# Substitutions in a minibinder against pullulanase

The target is a pullulanase from Bacillaceae.

Target sequence: MEITSHTVEKIEDPTGILIGDRYEFILQIEVPEDDDLYSEKGVYLKAIIAAVDDAVRVAQYQFFENVTNEYIDLELEDDEKEFIADYCKQQLE

Starting binder sequence: SPPKRKEYTEKEINELLEKLEREGIEIILSFKKFVAKGNKKEQKHILWLFYMYVREFLGIRSRNSIRRLLFKILKKHGIKLLLSEEDIDKVLKQ

In silico complex, binder last:
Amino acid sequence: MEITSHTVEKIEDPTGILIGDRYEFILQIEVPEDDDLYSEKGVYLKAIIAAVDDAVRVAQYQFFENVTNEYIDLELEDDEKEFIADYCKQQLE
Amino acid sequence: SPPKRKEYTEKEINELLEKLEREGIEIILSFKKFVAKGNKKEQKHILWLFYMYVREFLGIRSRNSIRRLLFKILKKHGIKLLLSEEDIDKVLKQ
């Protein structure tokens, strides 16, 4: 799994409902052709990243196919979540 | 193959509601307070924030289960939204 590009936007919370900060990352993802996530059109991950102090985690995520924007009902493995969280943490530093 | 999201029984949804009320009543009241002040656009954003909280706090991944829980919260706590069910479903798909 490789991240080839991203966008990031901070989510405003004037209500105080959420603890810590939230960021919406849109990550372009590349995977091997034999992966269930593979698409000729490419795939992007829409991730909500929670940041509290120095800790960063993937709070929620959804996969989509590029061009069609069709939802892909697949899960991240634990090592993939850690990889995504580390990447996003570096972008916020 | 990827794991499927858990779907919750009616009993389990009621148990999750009780847990949320016991441990997160302040967040339900904040949601109620802020939607009461908001226009339709503001209510969509506030609903999205509340959805993120519920999802994170209860560990629920099923959009349908959160939707069921949300409607129980709205009814039980007397929360009125300017949003149609279609509007709500669009927010939950974000």

All structures and outcomes here are computed predictions rather than measurements, and real binding may differ.

## Round 1: L49I

L49, in the binder's second helix, rests against target D13. The predicted call on L49I is that it enhances binding.

Isoleucine keeps the contact with D13 and also reaches I17 and L18 in the same target loop. It is the same size as leucine but branches closer to the backbone, so the gain probably comes from a shape better suited to this hydrophobic patch. L49I enters the working design.

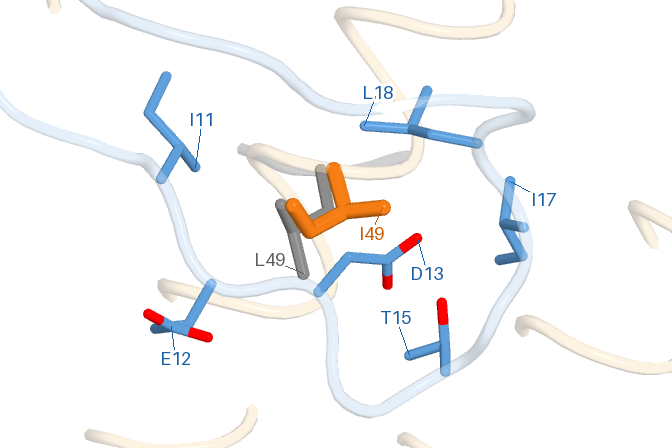
Binder substitution L49I, with the old side chain in gray, the new one in orange, and target residues including D13, I17 and L18 in blue. Throughout, dashed lines are the polar contacts of just the one model drawn; the text goes by what most predictions agree on, which may be fewer bonds.

## Round 2: Y53S

One helical turn along, binder Y53 lies against target I17. With Y53S, the modelled grip on the target loosens.

Serine only grazes target I17 and L18. A small polar side chain probably leaves bare the hydrophobic surface that the ring covers. The working design keeps Y53.

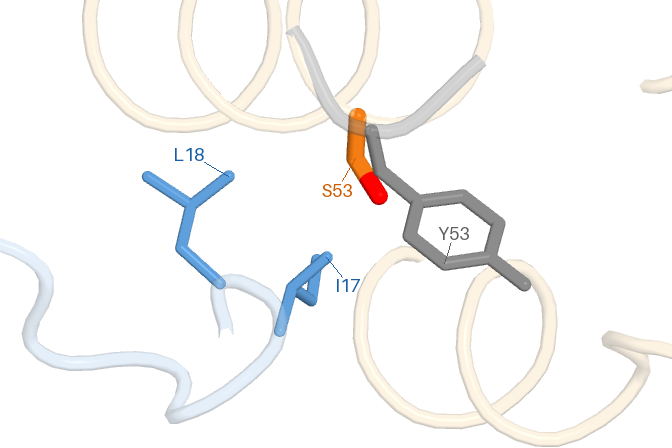
Binder substitution Y53S beside target I17 and L18.

## Round 3: K4I/F34L

K4, in the binder's N-terminal loop, brushes target E75, while F34 in the first helix sits against target T15. After K4I/F34L, the binder is expected to hold on more loosely than the working design does.

I4 finds no lasting partner, L34 still meets target T15, and binder R61 loses its packing against target E75. Removing a positive charge near an acidic surface could be costly, as could shrinking the side chain at 34, but the effects cannot be separated. Neither substitution is kept.

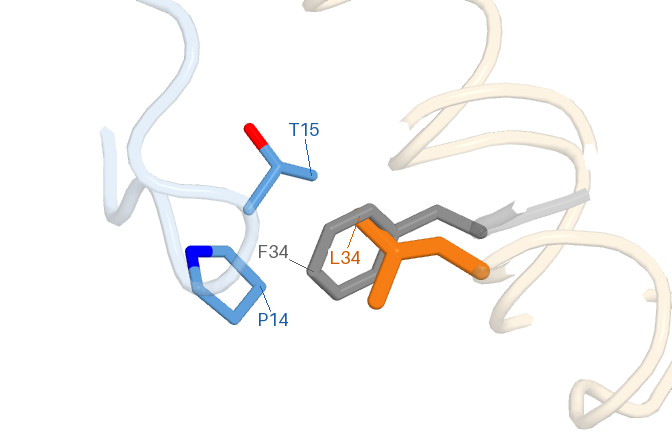
Binder substitution F34L beside target P14 and T15.

## Round 4: E56Q

E56, in the binder's second helix, forms salt bridges with target R22 and R57 and touches target A59. Taken on its own, E56Q appears in the prediction to disfavor binding strongly.

Glutamine hydrogen-bonds to target R22, but the salt bridges are gone, and binder R61 no longer lies against target Y61 and E75. Because glutamine has nearly the shape of glutamate, the likely cause is the missing negative charge opposite the arginines. E56 stays.

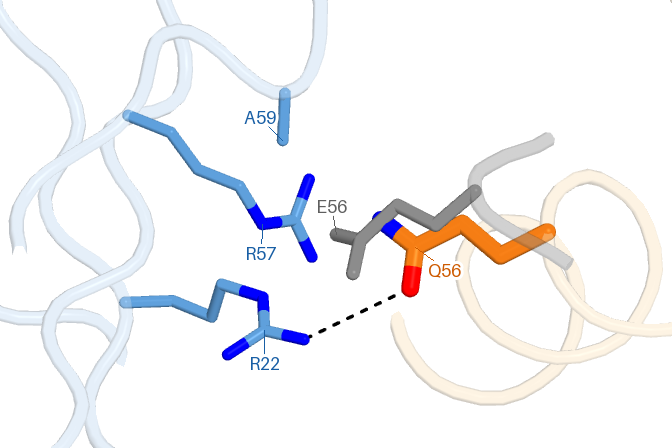
Binder substitution E56Q with target R22, R57 and A59.

## Round 5: F31H

Binder F31, in the first helix, makes only glancing contact with target I17. For F31H, the prediction is a large reduction in binding.

The variant cannot be placed on the target with confidence, so its contacts offer no explanation. One possibility is that F31 supports the binder's own hydrophobic packing, which the more polar histidine would unsettle. The substitution is dropped.

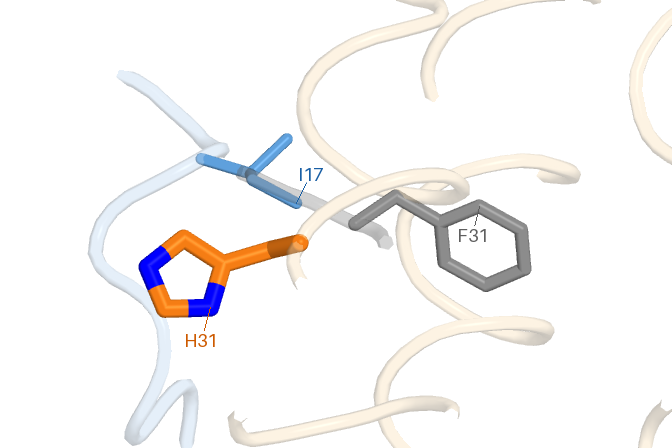
Binder substitution F31H near target I17, with the variant laid onto the earlier design's pose.

## Round 6: F31L

The same binder phenylalanine, at the edge of target I17, now becomes leucine. The predicted grip of the F31L variant neither tightens nor loosens.

L31 has no consistent contact with the target. Nearby contacts shuffle: binder F34 and I46 meet target P14, for example, while binder I49 leaves target I17. Read alongside F31H, this suggests that position 31 needs hydrophobic character more than an aromatic ring. The working design retains F31.

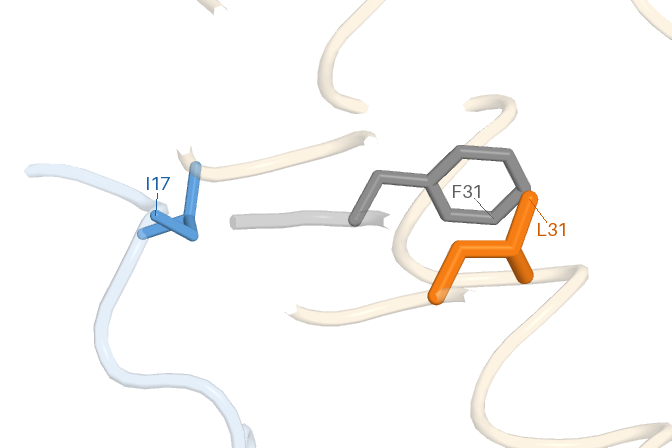
Binder substitution F31L near target I17.

## Round 7: F34M/M52Y

Binder F34 touches target T15, and M52 in the second helix nestles among target I11, L18 and I48. After F34M/M52Y, the binder is predicted to hold on far more loosely than the working design does.

No reliable bound arrangement emerges. A rigid tyrosine with a polar tip may fit poorly where flexible methionine adapts to hydrophobic neighbors, although F34M could also contribute. Both are set aside.

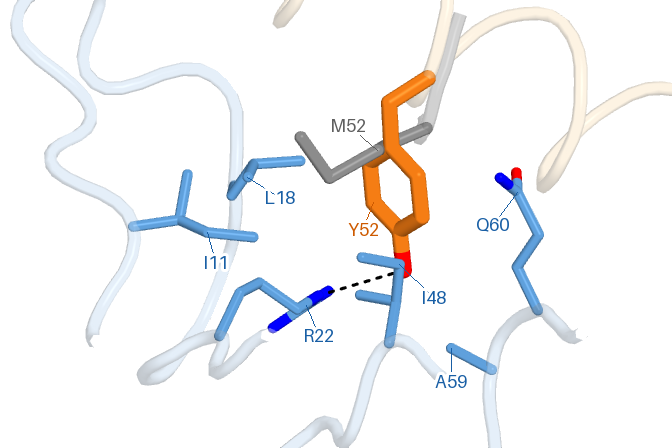
Binder substitution M52Y among target residues including I11, L18 and I48.

## Round 8: M52S

Here binder M52, with its contacts to target I11, L18 and I48, is the only residue changed. On its own, M52S is computed to disfavor binding.

Serine just skims target L18 and loses I11 and I48. Binder W48 picks up a contact with target I48, apparently without making up the difference. The patch probably needs a longer nonpolar side chain to cover it, and M52 remains.

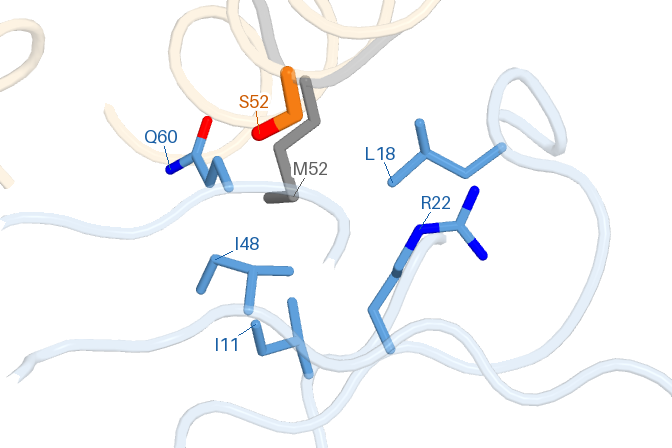
Binder substitution M52S among target residues including I11, L18 and I48.

## Round 9: I49V

Binder I49 spans target D13, I17 and L18, and valine would keep its branching with one carbon fewer. The predicted call on I49V is reduced binding.

Valine touches target D13 and L18 but falls short of I17. Less complete filling of the site is a plausible cause. The I17 contact alone may not explain it, since that also disappears with F31L at no apparent cost. I49 is retained.

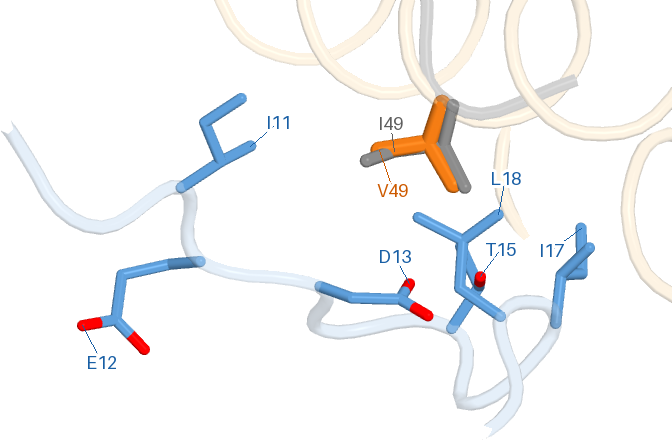
Binder substitution I49V against the target loop containing D13, I17 and L18.

## Round 10: P2R/R5S

In the binder's N-terminal loop, P2 lightly touches target L74 and R5 forms a salt bridge with target D73. The modelled grip of the P2R/R5S variant tightens greatly.

R2 forms salt bridges with target D35 and E80, lies along L37 and L74, and hydrogen-bonds to the backbone of E75, while its own backbone bonds to target D36. S5 gives up the salt bridge but hydrogen-bonds to target D73 through its side chain, and to D73 and E75 through its backbone. Binder P3 adds a backbone-to-backbone hydrogen bond with target E75.

The pair seems to fasten the loop along an acidic surface, though neither substitution can be credited separately. Both join L49I in the working design.

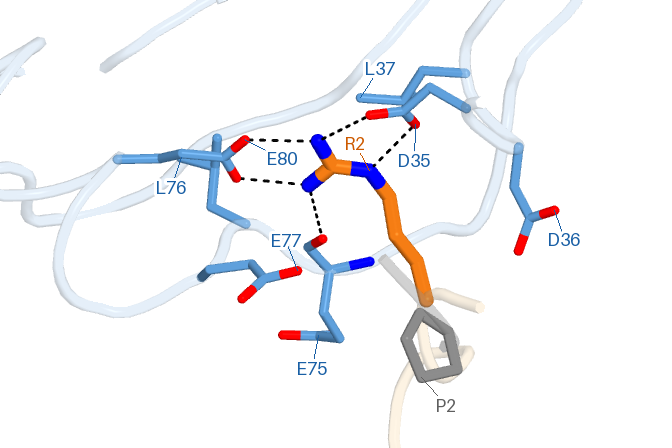
Binder substitution P2R with target residues including D35, D36, L37, E75 and E80.

## Round 11: R55V/E56I

In the second helix, binder R55 leans on target Q60, while E56 pairs with target R22 and R57 and touches A59. After R55V/E56I, the expected hold on the target is far looser than the working design's.

V55 still meets target Q60 and I56 still meets A59, but the salt bridges vanish. As with E56Q, leaving the target arginines without an acidic partner is a likely cause. The share due to R55V is unknown, and neither is carried forward.

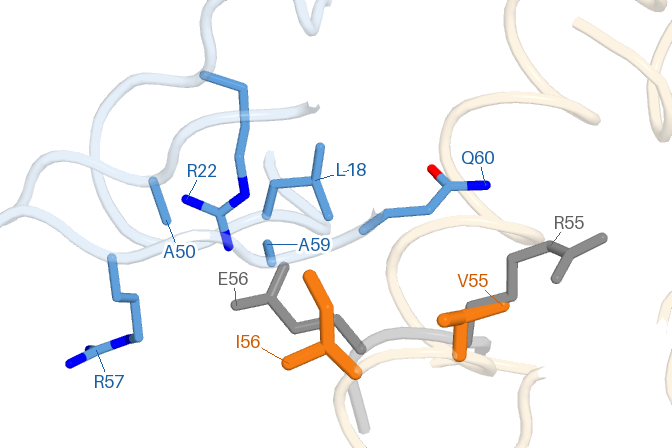
Binder substitutions R55V/E56I with target residues including R22, R57, A59 and Q60.

## Round 12: I49H/R61L

In the current working design, binder I49 touches target D13. Binder R61, in a loop, lies against target Y61 and E75, hydrogen-bonding to the backbone of the former and forming a salt bridge with the latter. Taken together, I49H/R61L is predicted to disfavor binding strongly.

H49 contacts target P14 instead of D13. L61 keeps the packing but loses the hydrogen bond and salt bridge. Those losses, a polar ring at a site that suits isoleucine, or both could be responsible. The working design is unchanged.

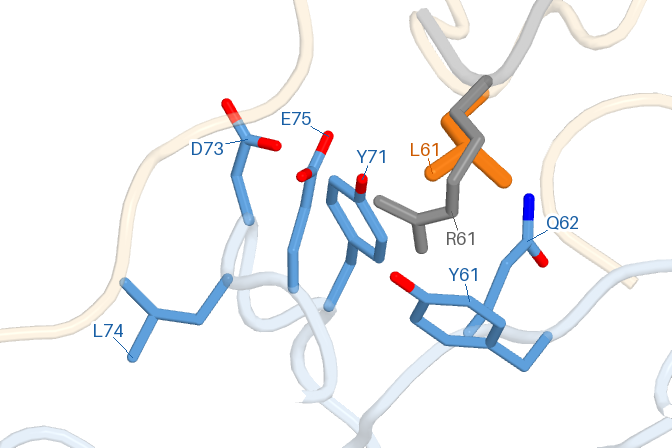
Binder substitution R61L with target residues including Y61 and E75.

## Round 13: Y53L

Binder Y53 now covers target D13, I17 and L18, with hydrogen bonds to D13 and to the backbone of I17 and L18. The computed call on Y53L is that it does essentially nothing to binding.

Leucine loses the hydrogen bonds but stays against target I17 and L18. Since serine fares worse here and leucine does not, hydrophobic coverage probably matters more than the hydroxyl. Y53 stays in place.

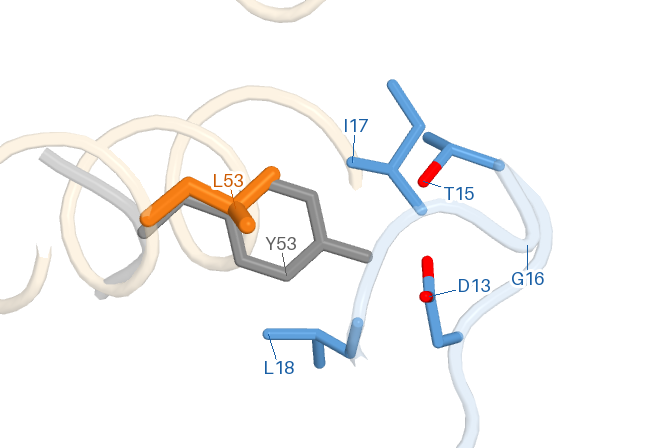
Binder substitution Y53L with target residues including D13, I17 and L18.

## Round 14: K4N/S5D

Binder K4 rests on target D73, and S5 hydrogen-bonds to target D73 and E75. The predicted grip of the K4N/S5D variant is neither tighter nor looser.

N4 hydrogen-bonds to the backbone of target D73. D5 bonds to target Y71 and keeps a backbone hydrogen bond to D73, but brings its negative charge close to D73 and E75. New bonds and repulsion may roughly cancel. The pair is not adopted.

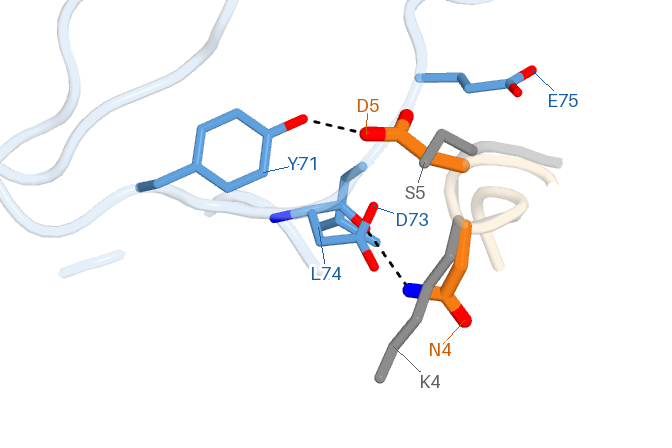
Binder substitutions K4N/S5D with target Y71, D73, L74 and E75.

## Round 15: S30K

S30, in the binder's first helix, touches target I17. After S30K, the binder is predicted to hold on more tightly than the working design does.

Lysine also touches I17 and forms no salt bridge with the target. Binder I27 and I49 regain target I17, and binder I46 moves from target P14 to T15, while binder W48 and M52 lose target I48 and R22, respectively. Lysine's long aliphatic stem may help seat this target loop, but similar shifts accompany the neutral K4N/S5D, so the contacts do not fully explain the gain. S30K is carried forward.

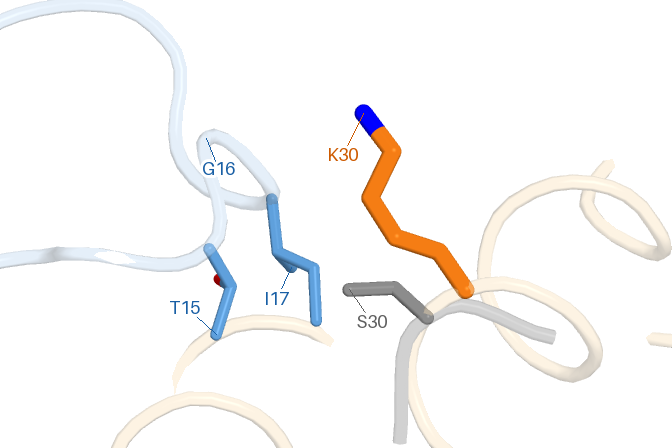
Binder substitution S30K beside target T15, G16 and I17.

## Round 16: K4R

Binder K4, lying against target D73, becomes another positively charged residue. Taken alone, K4R appears binding-neutral in the prediction.

Arginine makes the same contact without adding a salt bridge, so its larger charged group seems to offer nothing extra. K4 is kept.

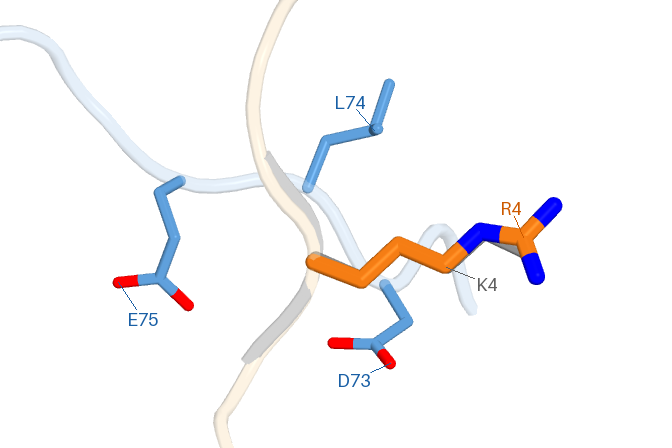
Binder substitution K4R beside target D73, L74 and E75.

## The design with P2R/R5S/S30K/L49I

The best design of the series carries P2R/R5S/S30K/L49I. Its interface is confidently modelled, and it is predicted to bind far better than the starting design.

Final binder sequence: SRPKSKEYTEKEINELLEKLEREGIEIILKFKKFVAKGNKKEQKHILWIFYMYVREFLGIRSRNSIRRLLFKILKKHGIKLLLSEEDIDKVLKQ

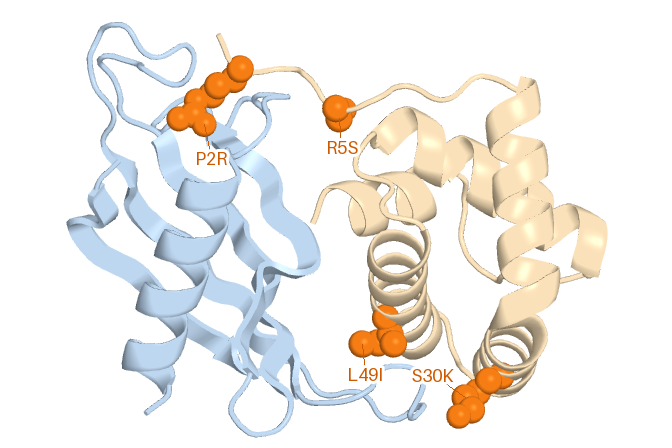
The whole final complex, with the target in pale blue, the binder in pale orange, and the side chains changed by P2R/R5S/S30K/L49I as orange spheres.

## What this target wants from a binder

The predictions favor well-fitted hydrophobic side chains on the binder's second helix, facing target I11, I17, L18 and I48. Isoleucine does better than leucine or valine at 49, methionine suits 52, and either tyrosine or leucine serves at 53. In the first helix, they favor lysine over serine at 30, and phenylalanine or leucine at 31.

Around that patch, they favor complementary charges. The clearest case is binder E56 opposite target R22 and R57. Binder R2, reaching target D35 and E80, is favored together with S5, which bonds to target D73 and E75. Binder R61 also pairs with target E75, though its contribution is not isolated, and lysine and arginine do equally well at binder position 4.

The predictions argue against neutralizing binder position 56, shrinking 52 or 53 to serine, and placing histidine at 31. They also disfavor K4I/F34L, F34M/M52Y and I49H/R61L as pairs, without showing which member of each is responsible.